The target is a bacterial zinc-binding protein, with the sequence: MNAPQKTDKSFPLVYSCSGCSSAAQTANKVAIVLDREHVAEMSCIAGVGGDVPKLVKVAKSGRPIIGIDGCALACVKNVLRRHGVEPAVWHELSQYEVEKIYGQDYDPENVAKVTAIVKESLSVLDC

The starting binder is a nanobody, numbered sequentially along its chain: QVQLQESGGGLVQAGGSLRLSCAASGRYAHFLSYGWFRQAPGKEREFVAAILVAIGTTKYVDSVKGRFTISRDNSKNTVYLEMNSLKPEDTAVYYCGATLYAGSDGDSIDYYSYWGQGTQVTVSS

In silico complex, binder last:
């Protein structure tokens, strides 16, 4: 047996939007938390949006995708759809009363709330 | 495997009430949004009501506001549509849709990935 790298590819992928607002920063921090806790593998939405071949290939790998957008512009969802990819689970944080405030960092309370909601939604992926 | 099952349809006189149920079955059916849609004969399927499970936010088409109420029971993975003051124009097959998306497009048919088979509601004059 010789493929320990396959263990890393068994996680769902998570993509977050990357703007400077409090909502975008919340989305980004949640994705990092999921990755650090070994619940998902965070991948680079900017690379997919820029059509970087290796990162597009990861997005198109067939792994389940968790998409997290800070607002209704849905940049993550739209970037993935440019490549014919649909998130398996998708969260728009404005739906969870996470305010979009420019010039502010995330609120740790919102990060905890959203992380819990996202984790609960992942039980469908445990087929 | 996840299945949606509607129930509670039937025949009722104008002014009456019905309660529709949509039960999600299967292991860990944790949908983020549910919607009710309806299709009258010869017409396209139209939005009726939607709910975001996590915080209970609801949306309704104008023609049912004040008469219909969408609600949820998370312990049973069930969503309800309470229909009061029914009118003959409410006659349709009612469909429940569900999705693992939590966004603002709850009134769009394409937003939902899972559908039940529908339940007939007939309102006689």
């Amino acid at each position: 047996m010789n493929a320990p790298q396959k263990t890393d590819k068994s996680f769902p992928l998570v993509y977050s939007c990357s703007g400077c607002s409090s909502a975008a920063q919340t989305a980004n921090k949640v994705a990092i938390v999921l990755d650090r806790e070994h619940v998902a593998e965070m991948s680079c939405i900017a690379g997919v949006g820029g059509d970087v071949p290796k990162l597009v290939k990861v997005a198109k790998s067939g792994r389940p995708i968790i998409g997290i957008d800070g607002c209704a512009l849905a940049c993550v969802k739209n970037v993935l759809r440019r490549h014919g990819v649909e998130p398996a689970v998708w969260h728009e944080l404005s739906q969870y009363e996470v305010e979009k405030i420019y010039g502010q960092d995330y609120d740790p309370e919102n990060v905890a709330k959203v992380t819990a909601i996202v984790k609960e939604s992942l039980s469908v992926l445990d087929c | 495997q996840v299945q949606l099952q509607e129930s509670g349809g039937g025949l009722v006189q104008a002014g009456g009430s019905l309660r529709l149920s949509c039960a999600a079955s299967g292991r860990y059916a944790h949908f983020l949004s549910y919607g009710w849609f309806r299709q009258a004969p010869g017409k396209e399927r139209e939005f009726v009501a939607a709910i975001l499970v996590a915080i209970g936010t609801t949306k309704y088409v104008d023609s049912v506001k004040g008469r219909f109420t969408i609600s949820r029971d998370n312990s049973k993975n069930t969503v309800y549509l309470e229909m009061n003051s029914l009118k003959p124009e409410d006659t349709a097959v009612y469909y429940c849709g569900a999705t693992l998306y939590a966004g603002s497009d709850g009134d769009s048919i394409d937003y939902y990935s899972y559908w039940g088979q529908g339940t007939q509601v007939t309102v006689s004059s």

Every structure and effect on binding described here is computed by prediction, not measured.

What happens when the binder receives Ile55Trp/Tyr101Asp, in CDR2 and CDR3? The variant is expected to be a much weaker binder. In the parent sequence, Ile55 rests against the target's Glu97, while Tyr101 lies on Pro87 and Trp90 and hydrogen-bonds to Glu86 and the Pro87 backbone. No reliable pose emerges after the edits. Aspartate loses the ring and brings negative charge toward Glu86, a plausible cause, though the bulky tryptophan may contribute.

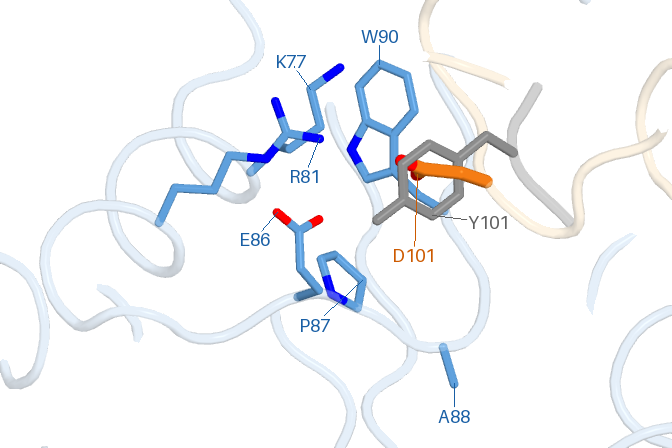
Tyr101Asp laid onto the parent's pose near Glu86, Pro87 and Trp90, with the old side chain gray, the new one orange and target residues blue. These views use one predicted model apiece and draw its polar contacts as dashes; the text goes by what most predictions agree on, which may be fewer bonds.

How does Leu32Glu/Asp105Tyr, in CDR1 and CDR3, compare? A much weaker binder is expected, with no dependable placement on the target. Leu32 normally sits against the target's His91 and Ser121, and Asp105 only grazes Lys77. Putting a charge in leucine's place could be costly, but this step cannot separate the two edits.

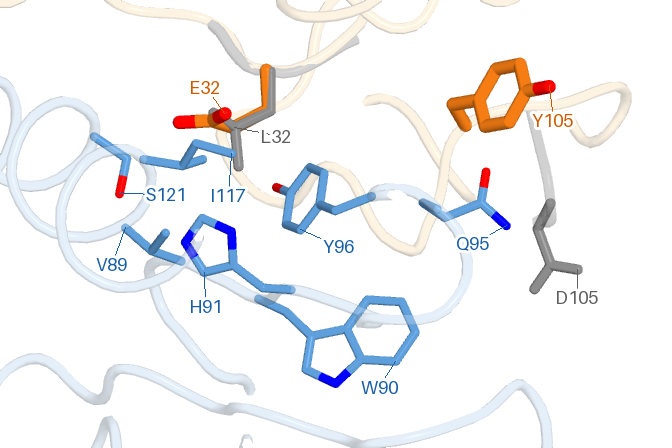
Leu32Glu/Asp105Tyr laid onto the parent's pose, with the target's His91, Tyr96 and Ser121.

What about Ile55Gly in CDR2 with Ala102Pro in CDR3? This pair is expected to be a far weaker binder, and its pose is uncertain. The binder's Ala102 touches Tyr96 and forms backbone hydrogen bonds with Trp90 and Glu92 on a target strand. Proline has no amide hydrogen to donate, so it probably disrupts that pairing. Glycine also removes the side chain that met Glu97.

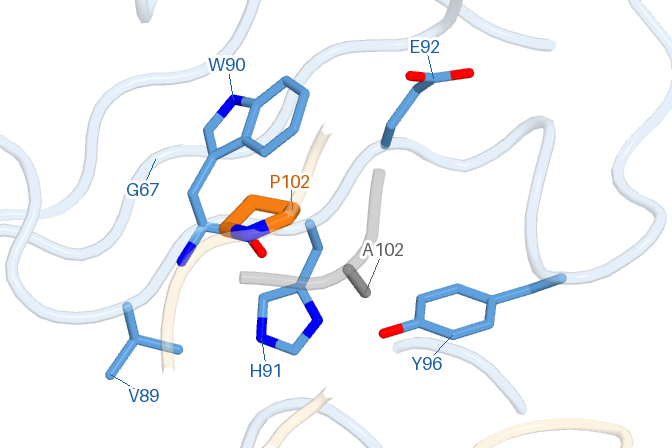
Ala102Pro laid onto the parent's pose beside the target's Trp90, His91 and Glu92.

What follows from Tyr28Gly/Tyr101Gly, in CDR1 and CDR3? The expectation is a much weaker binder. The parent's Tyr28 leans on the target's Ser123, and Tyr101 covers Pro87 and Trp90. With both rings gone, no convincing complex forms, perhaps because glycine offers little surface and loosens the loops.

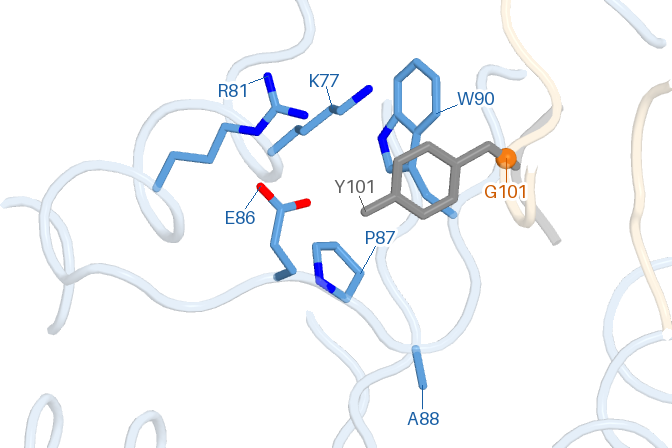
Tyr101Gly with the target's Glu86, Pro87 and Trp90.

How does the binder respond to Leu52Phe/Leu100Asp, in CDR2 and CDR3? It is expected to become far weaker, and its position cannot be trusted. Leu52 originally contacts the target's Gln95 and Tyr96. Leu100 nestles against Val89 and Val124 while its backbone bonds to Trp90. Valines offer nothing to compensate an aspartate's charge, although crowding by phenylalanine is also possible.

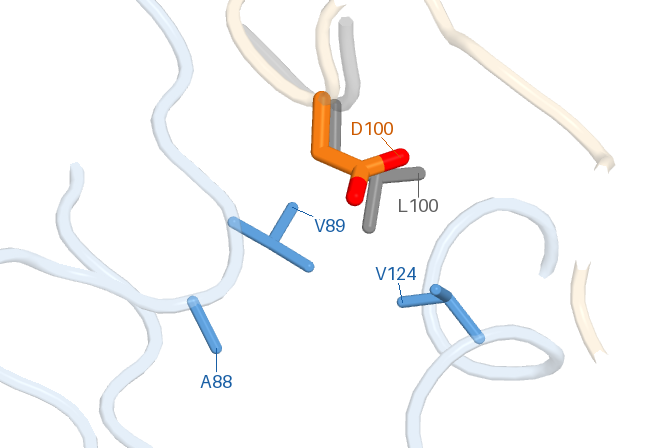
Leu100Asp with the target's Ala88, Val89 and Val124.

What do the neighboring CDR3 edits Tyr101Phe/Ala102Leu do? They are expected to give a weaker binder. Phe101 stays on the target's Pro87 and Trp90 but, lacking a hydroxyl, loses the hydrogen bonds to Glu86 and Pro87. Leu102 keeps the backbone pairing and touches Gln95 as well as Tyr96. In CDR2, Ile55 gains Gln95, but Leu52 and Ala54 lose Tyr96, and Ala54 also leaves Ile117. Either the missing hydroxyl or this rearrangement could explain the decline.

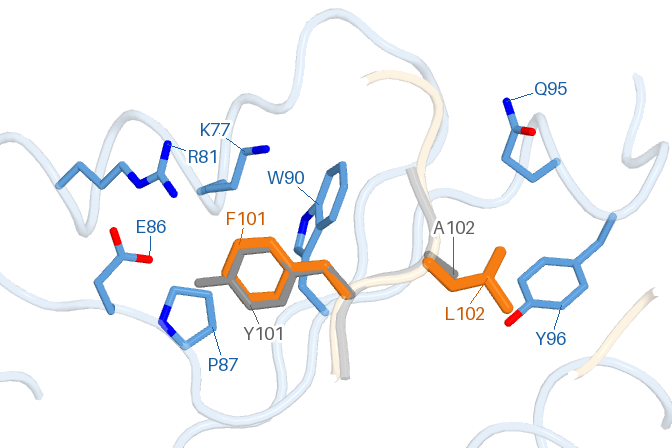
Tyr101Phe/Ala102Leu with the target's Glu86, Pro87, Trp90, Gln95 and Tyr96.

What does Leu100Tyr in CDR3 do on its own? The result is expected to be a stronger binder, and it becomes the parent sequence. Tyr100 keeps leucine's contacts with the target's Val89 and Val124 and the backbone bond to Trp90. Elsewhere, the binder's Tyr28 gains a hydrogen bond to Asp126, while Leu32 loses touch with His91. The gain belongs to this one edit, possibly because a broad ring covers the valines more fully.

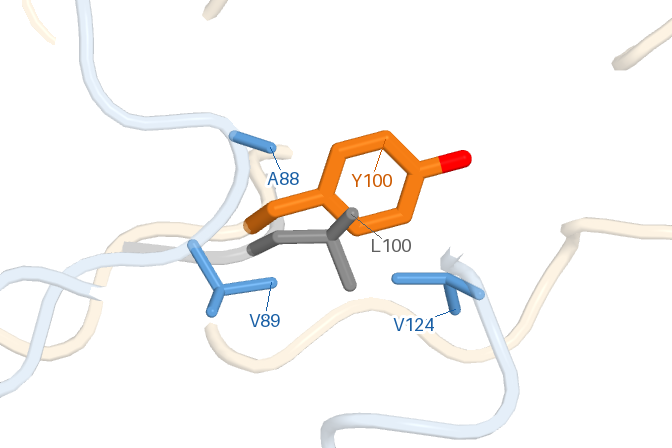
Leu100Tyr with the target's Ala88, Val89 and Val124.

Where does Ile55Thr/Tyr101Arg, in CDR2 and CDR3, lead? It leads to what is expected to be a much weaker binder. Arg101 forms a salt bridge with the target's Glu86 and still touches Trp90, but gives up tyrosine's contacts with Lys77 and Pro87 and approaches the positive Arg81. Thr55 merely brushes Gln95 and Tyr96, where isoleucine lay against Tyr96 and Glu97, and the binder's Ala102 loses Tyr96. The salt bridge apparently cannot offset the lost packing and nearby like charge.

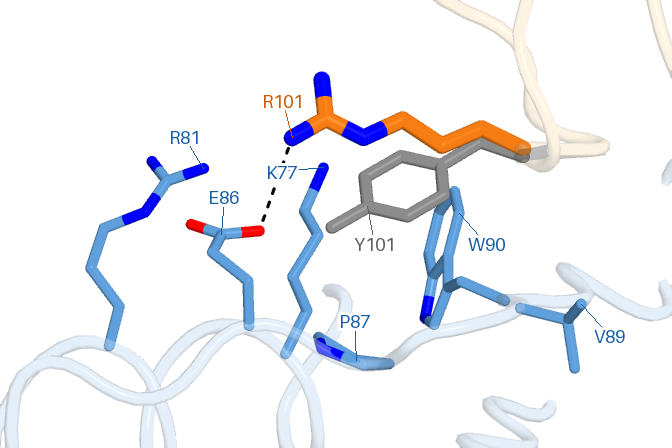
Tyr101Arg with the target's Arg81, Glu86, Pro87 and Trp90.

How does Tyr28Arg/Leu52Met, in CDR1 and CDR2, fare? It is expected to bind about as well as the parent sequence, which is retained. Arg28 trades tyrosine's packing on the target's Val124 and Asp126, and its hydrogen bond to Asp126, for a bond to the Val124 backbone. Met52 touches Gln95 and Tyr96 as leucine did, while the binder's Ala54 loses Ile117. The edits may each be neutral, or may cancel.

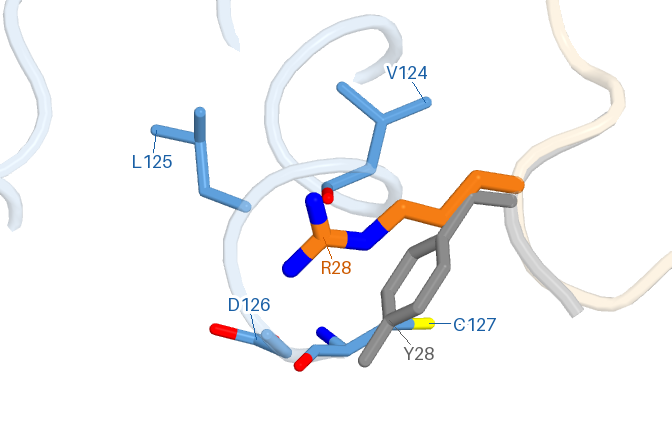
Tyr28Arg with the target's Val124, Asp126 and Cys127.

What comes of Tyr28Leu/Leu32Tyr, both in CDR1? A far weaker binder is expected, with no credible pose. Leucine at 28 cannot reproduce the side-chain hydrogen bond to the target's Asp126, and tyrosine at 32 may be too large for the space Leu32 occupies against Ser121. Both explanations remain inferences.

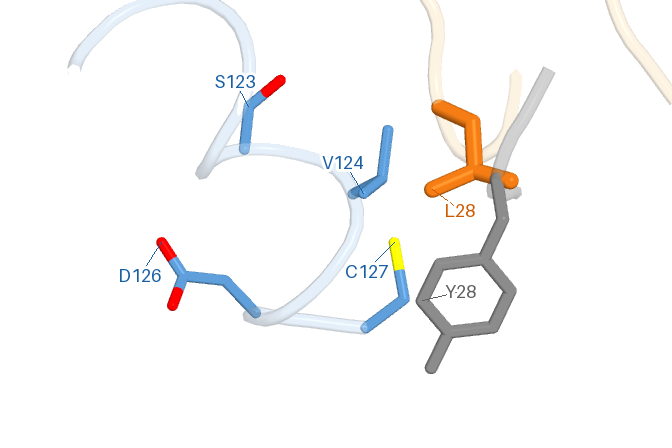
Tyr28Leu with the target's Ser123, Val124 and Asp126.

And what of Ala54Arg/Gly103Pro, in CDR2 and CDR3? This variant is expected to be a much weaker binder, and it finds no settled position. The parent's small Ala54 fits against the target's Tyr96 and Ile117, where arginine may lack room. Gly103 only skims Trp90, Glu92 and Gln95, but proline there could distort the backbone beside the strand pairing.

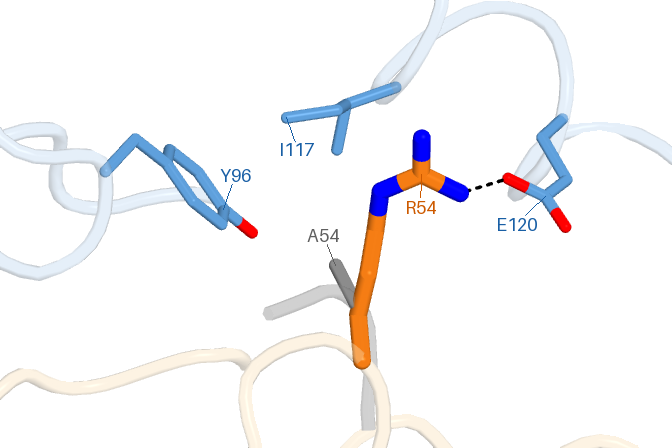
Ala54Arg with the target's Tyr96, Ile117 and Glu120.

What is the effect of Tyr28Arg/His30Lys in CDR1? This step is expected to yield a stronger binder, and both edits pass into the parent sequence. His30 hardly reached the target's Ser123 and Val124, whereas Lys30 forms a salt bridge with Glu120 on the same helix. Arg28 gives up Asp126 but rests on Val124 and bonds to its backbone. The binder's Tyr101 loses its bond to Pro87. Since Tyr28Arg brought no gain alongside Leu52Met, lysine is the likelier contributor, though it is not tested alone.

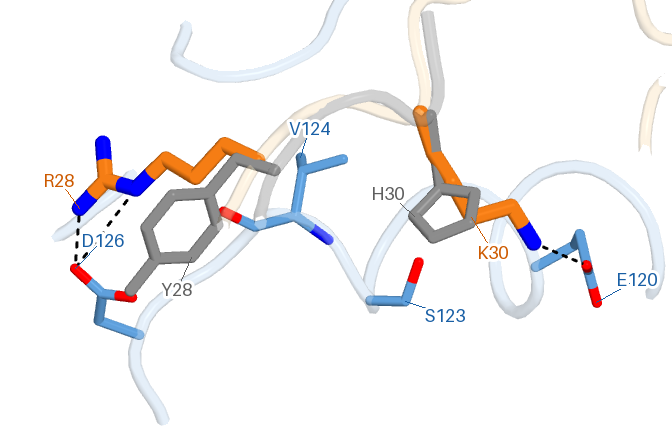
Tyr28Arg/His30Lys with the target's Glu120, Ser123, Val124 and Asp126.

How does Leu32Glu/Ala102Ser, in CDR1 and CDR3, turn out? The binder is expected to be much weaker. Glu32 still touches the target's Ser121, and Ser102 keeps the backbone pairing while replacing alanine's packing on Tyr96 with a hydrogen bond. The binder's Ala54 loses Ile117. These modest changes do not fully explain so large a drop, though shielding glutamate from water may be costly.

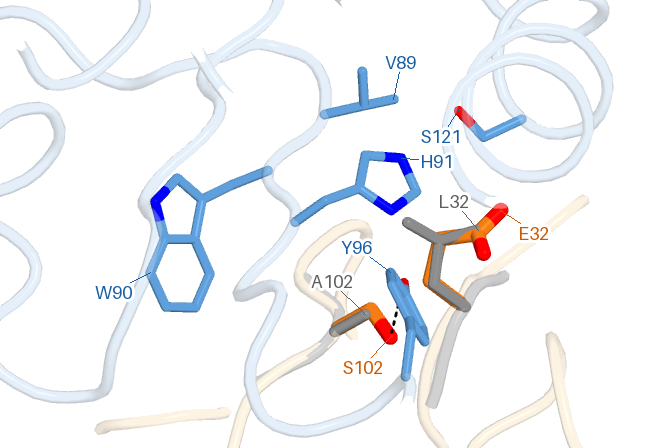
Leu32Glu/Ala102Ser with the target's Trp90, His91, Tyr96 and Ser121.

What results from Lys30Thr/Leu32Tyr in CDR1? Here the expectation is a far weaker binder, without a trustworthy pose. Threonine cannot make Lys30's salt bridge to the target's Glu120, and tyrosine adds bulk beside Ser121. Every replacement of Leu32 so far has accompanied a large loss, but always with another edit.

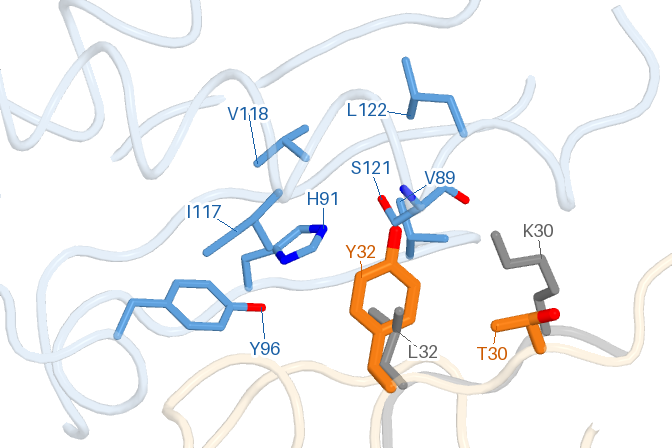
Lys30Thr/Leu32Tyr laid onto the parent's pose, with the target's His91, Ile117 and Ser121.

What does Leu52Gly/Tyr111Phe, in CDR2 and CDR3, bring? It is expected to be a stronger binder and becomes the parent sequence. Gly52 abandons leucine's contacts with the target's Gln95 and Tyr96, and Phe111 just grazes Trp90, where tyrosine had no lasting contact. The gains appear elsewhere in the binder: Ala54 packs against Tyr96, Thr57 bonds to the Gln95 backbone, and Tyr101 regains its bond to Pro87. Removing leucine may let CDR2 settle closer, but neither edit is isolated.

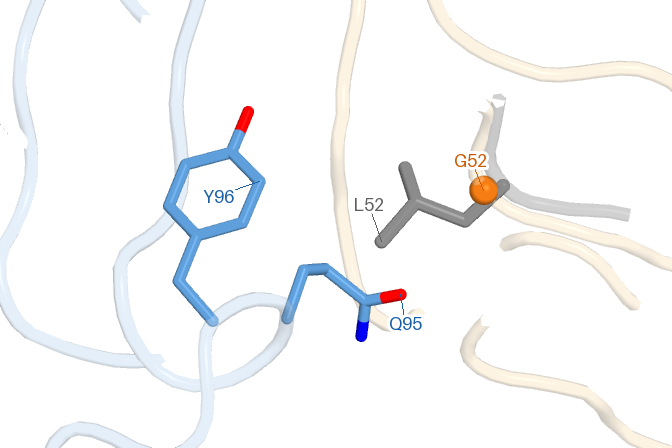
Leu52Gly with the target's Gln95 and Tyr96.

What happens with Lys30Leu/Tyr101Val, in CDR1 and CDR3? A much weaker binder is expected, so the parent sequence stands. Leu30 touches the target's Ser123 in place of the salt bridge to Glu120. Val101 holds only Trp90, losing tyrosine's packing on Lys77, Pro87 and Val89 and its hydrogen bonds. These nonpolar substitutes seem to lack both the reach and the polar groups these sites favor.

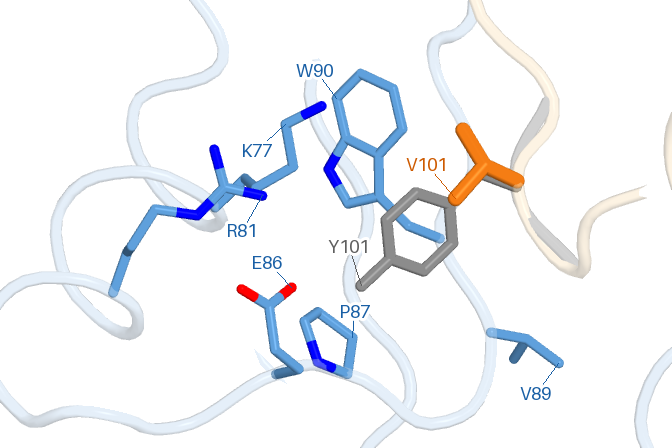
Tyr101Val with the target's Lys77, Glu86, Pro87, Val89 and Trp90.

The best design overall carries Tyr28Arg/His30Lys/Leu52Gly/Leu100Tyr/Tyr111Phe. It has a confidently modelled interface and is expected to be a much stronger binder than the starting nanobody.

Its sequence is: QVQLQESGGGLVQAGGSLRLSCAASGRRAKFLSYGWFRQAPGKEREFVAAIGVAIGTTKYVDSVKGRFTISRDNSKNTVYLEMNSLKPEDTAVYYCGATYYAGSDGDSIDFYSYWGQGTQVTVSS

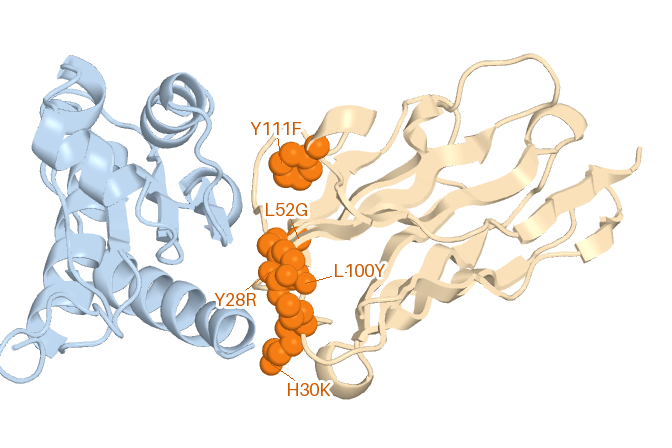
The whole final complex, with the target pale blue, the binder pale orange and side chains that differ from the start as orange spheres.

For this target, the predictions favor a CDR3 that pairs its backbone with the strand at Trp90 and Glu92, through binder positions 100 and 102, with Ser104 also bonding to Glu92. They favor tyrosine at 100 over the target's Val89 and Val124, and small alanine at 102. At 101 they favor tyrosine, whose ring covers Pro87 and Trp90 while its hydroxyl reaches Glu86 and the Pro87 backbone.

Around this core, the favored CDR1 places a positive Lys30 opposite the target's Glu120, Leu32 against Ser121, and Arg27 and Arg28 near Cys127, with Arg28 also on Val124. The favored CDR2 has glycine at 52, seen only together with Phe111, a small Ala54 against Tyr96 and Ile117, a hydrophobic Ile55 against Tyr96 and Glu97, and Thr57 bonding to the Gln95 backbone.

The predictions disfavor replacing Tyr101, putting acidic residues at 32 or 100, adding bulk at 32 or 54, removing the charge at 30, and placing proline at 102 or 103. Each of these cautions comes from paired edits, so the responsibility of any single residue remains an inference.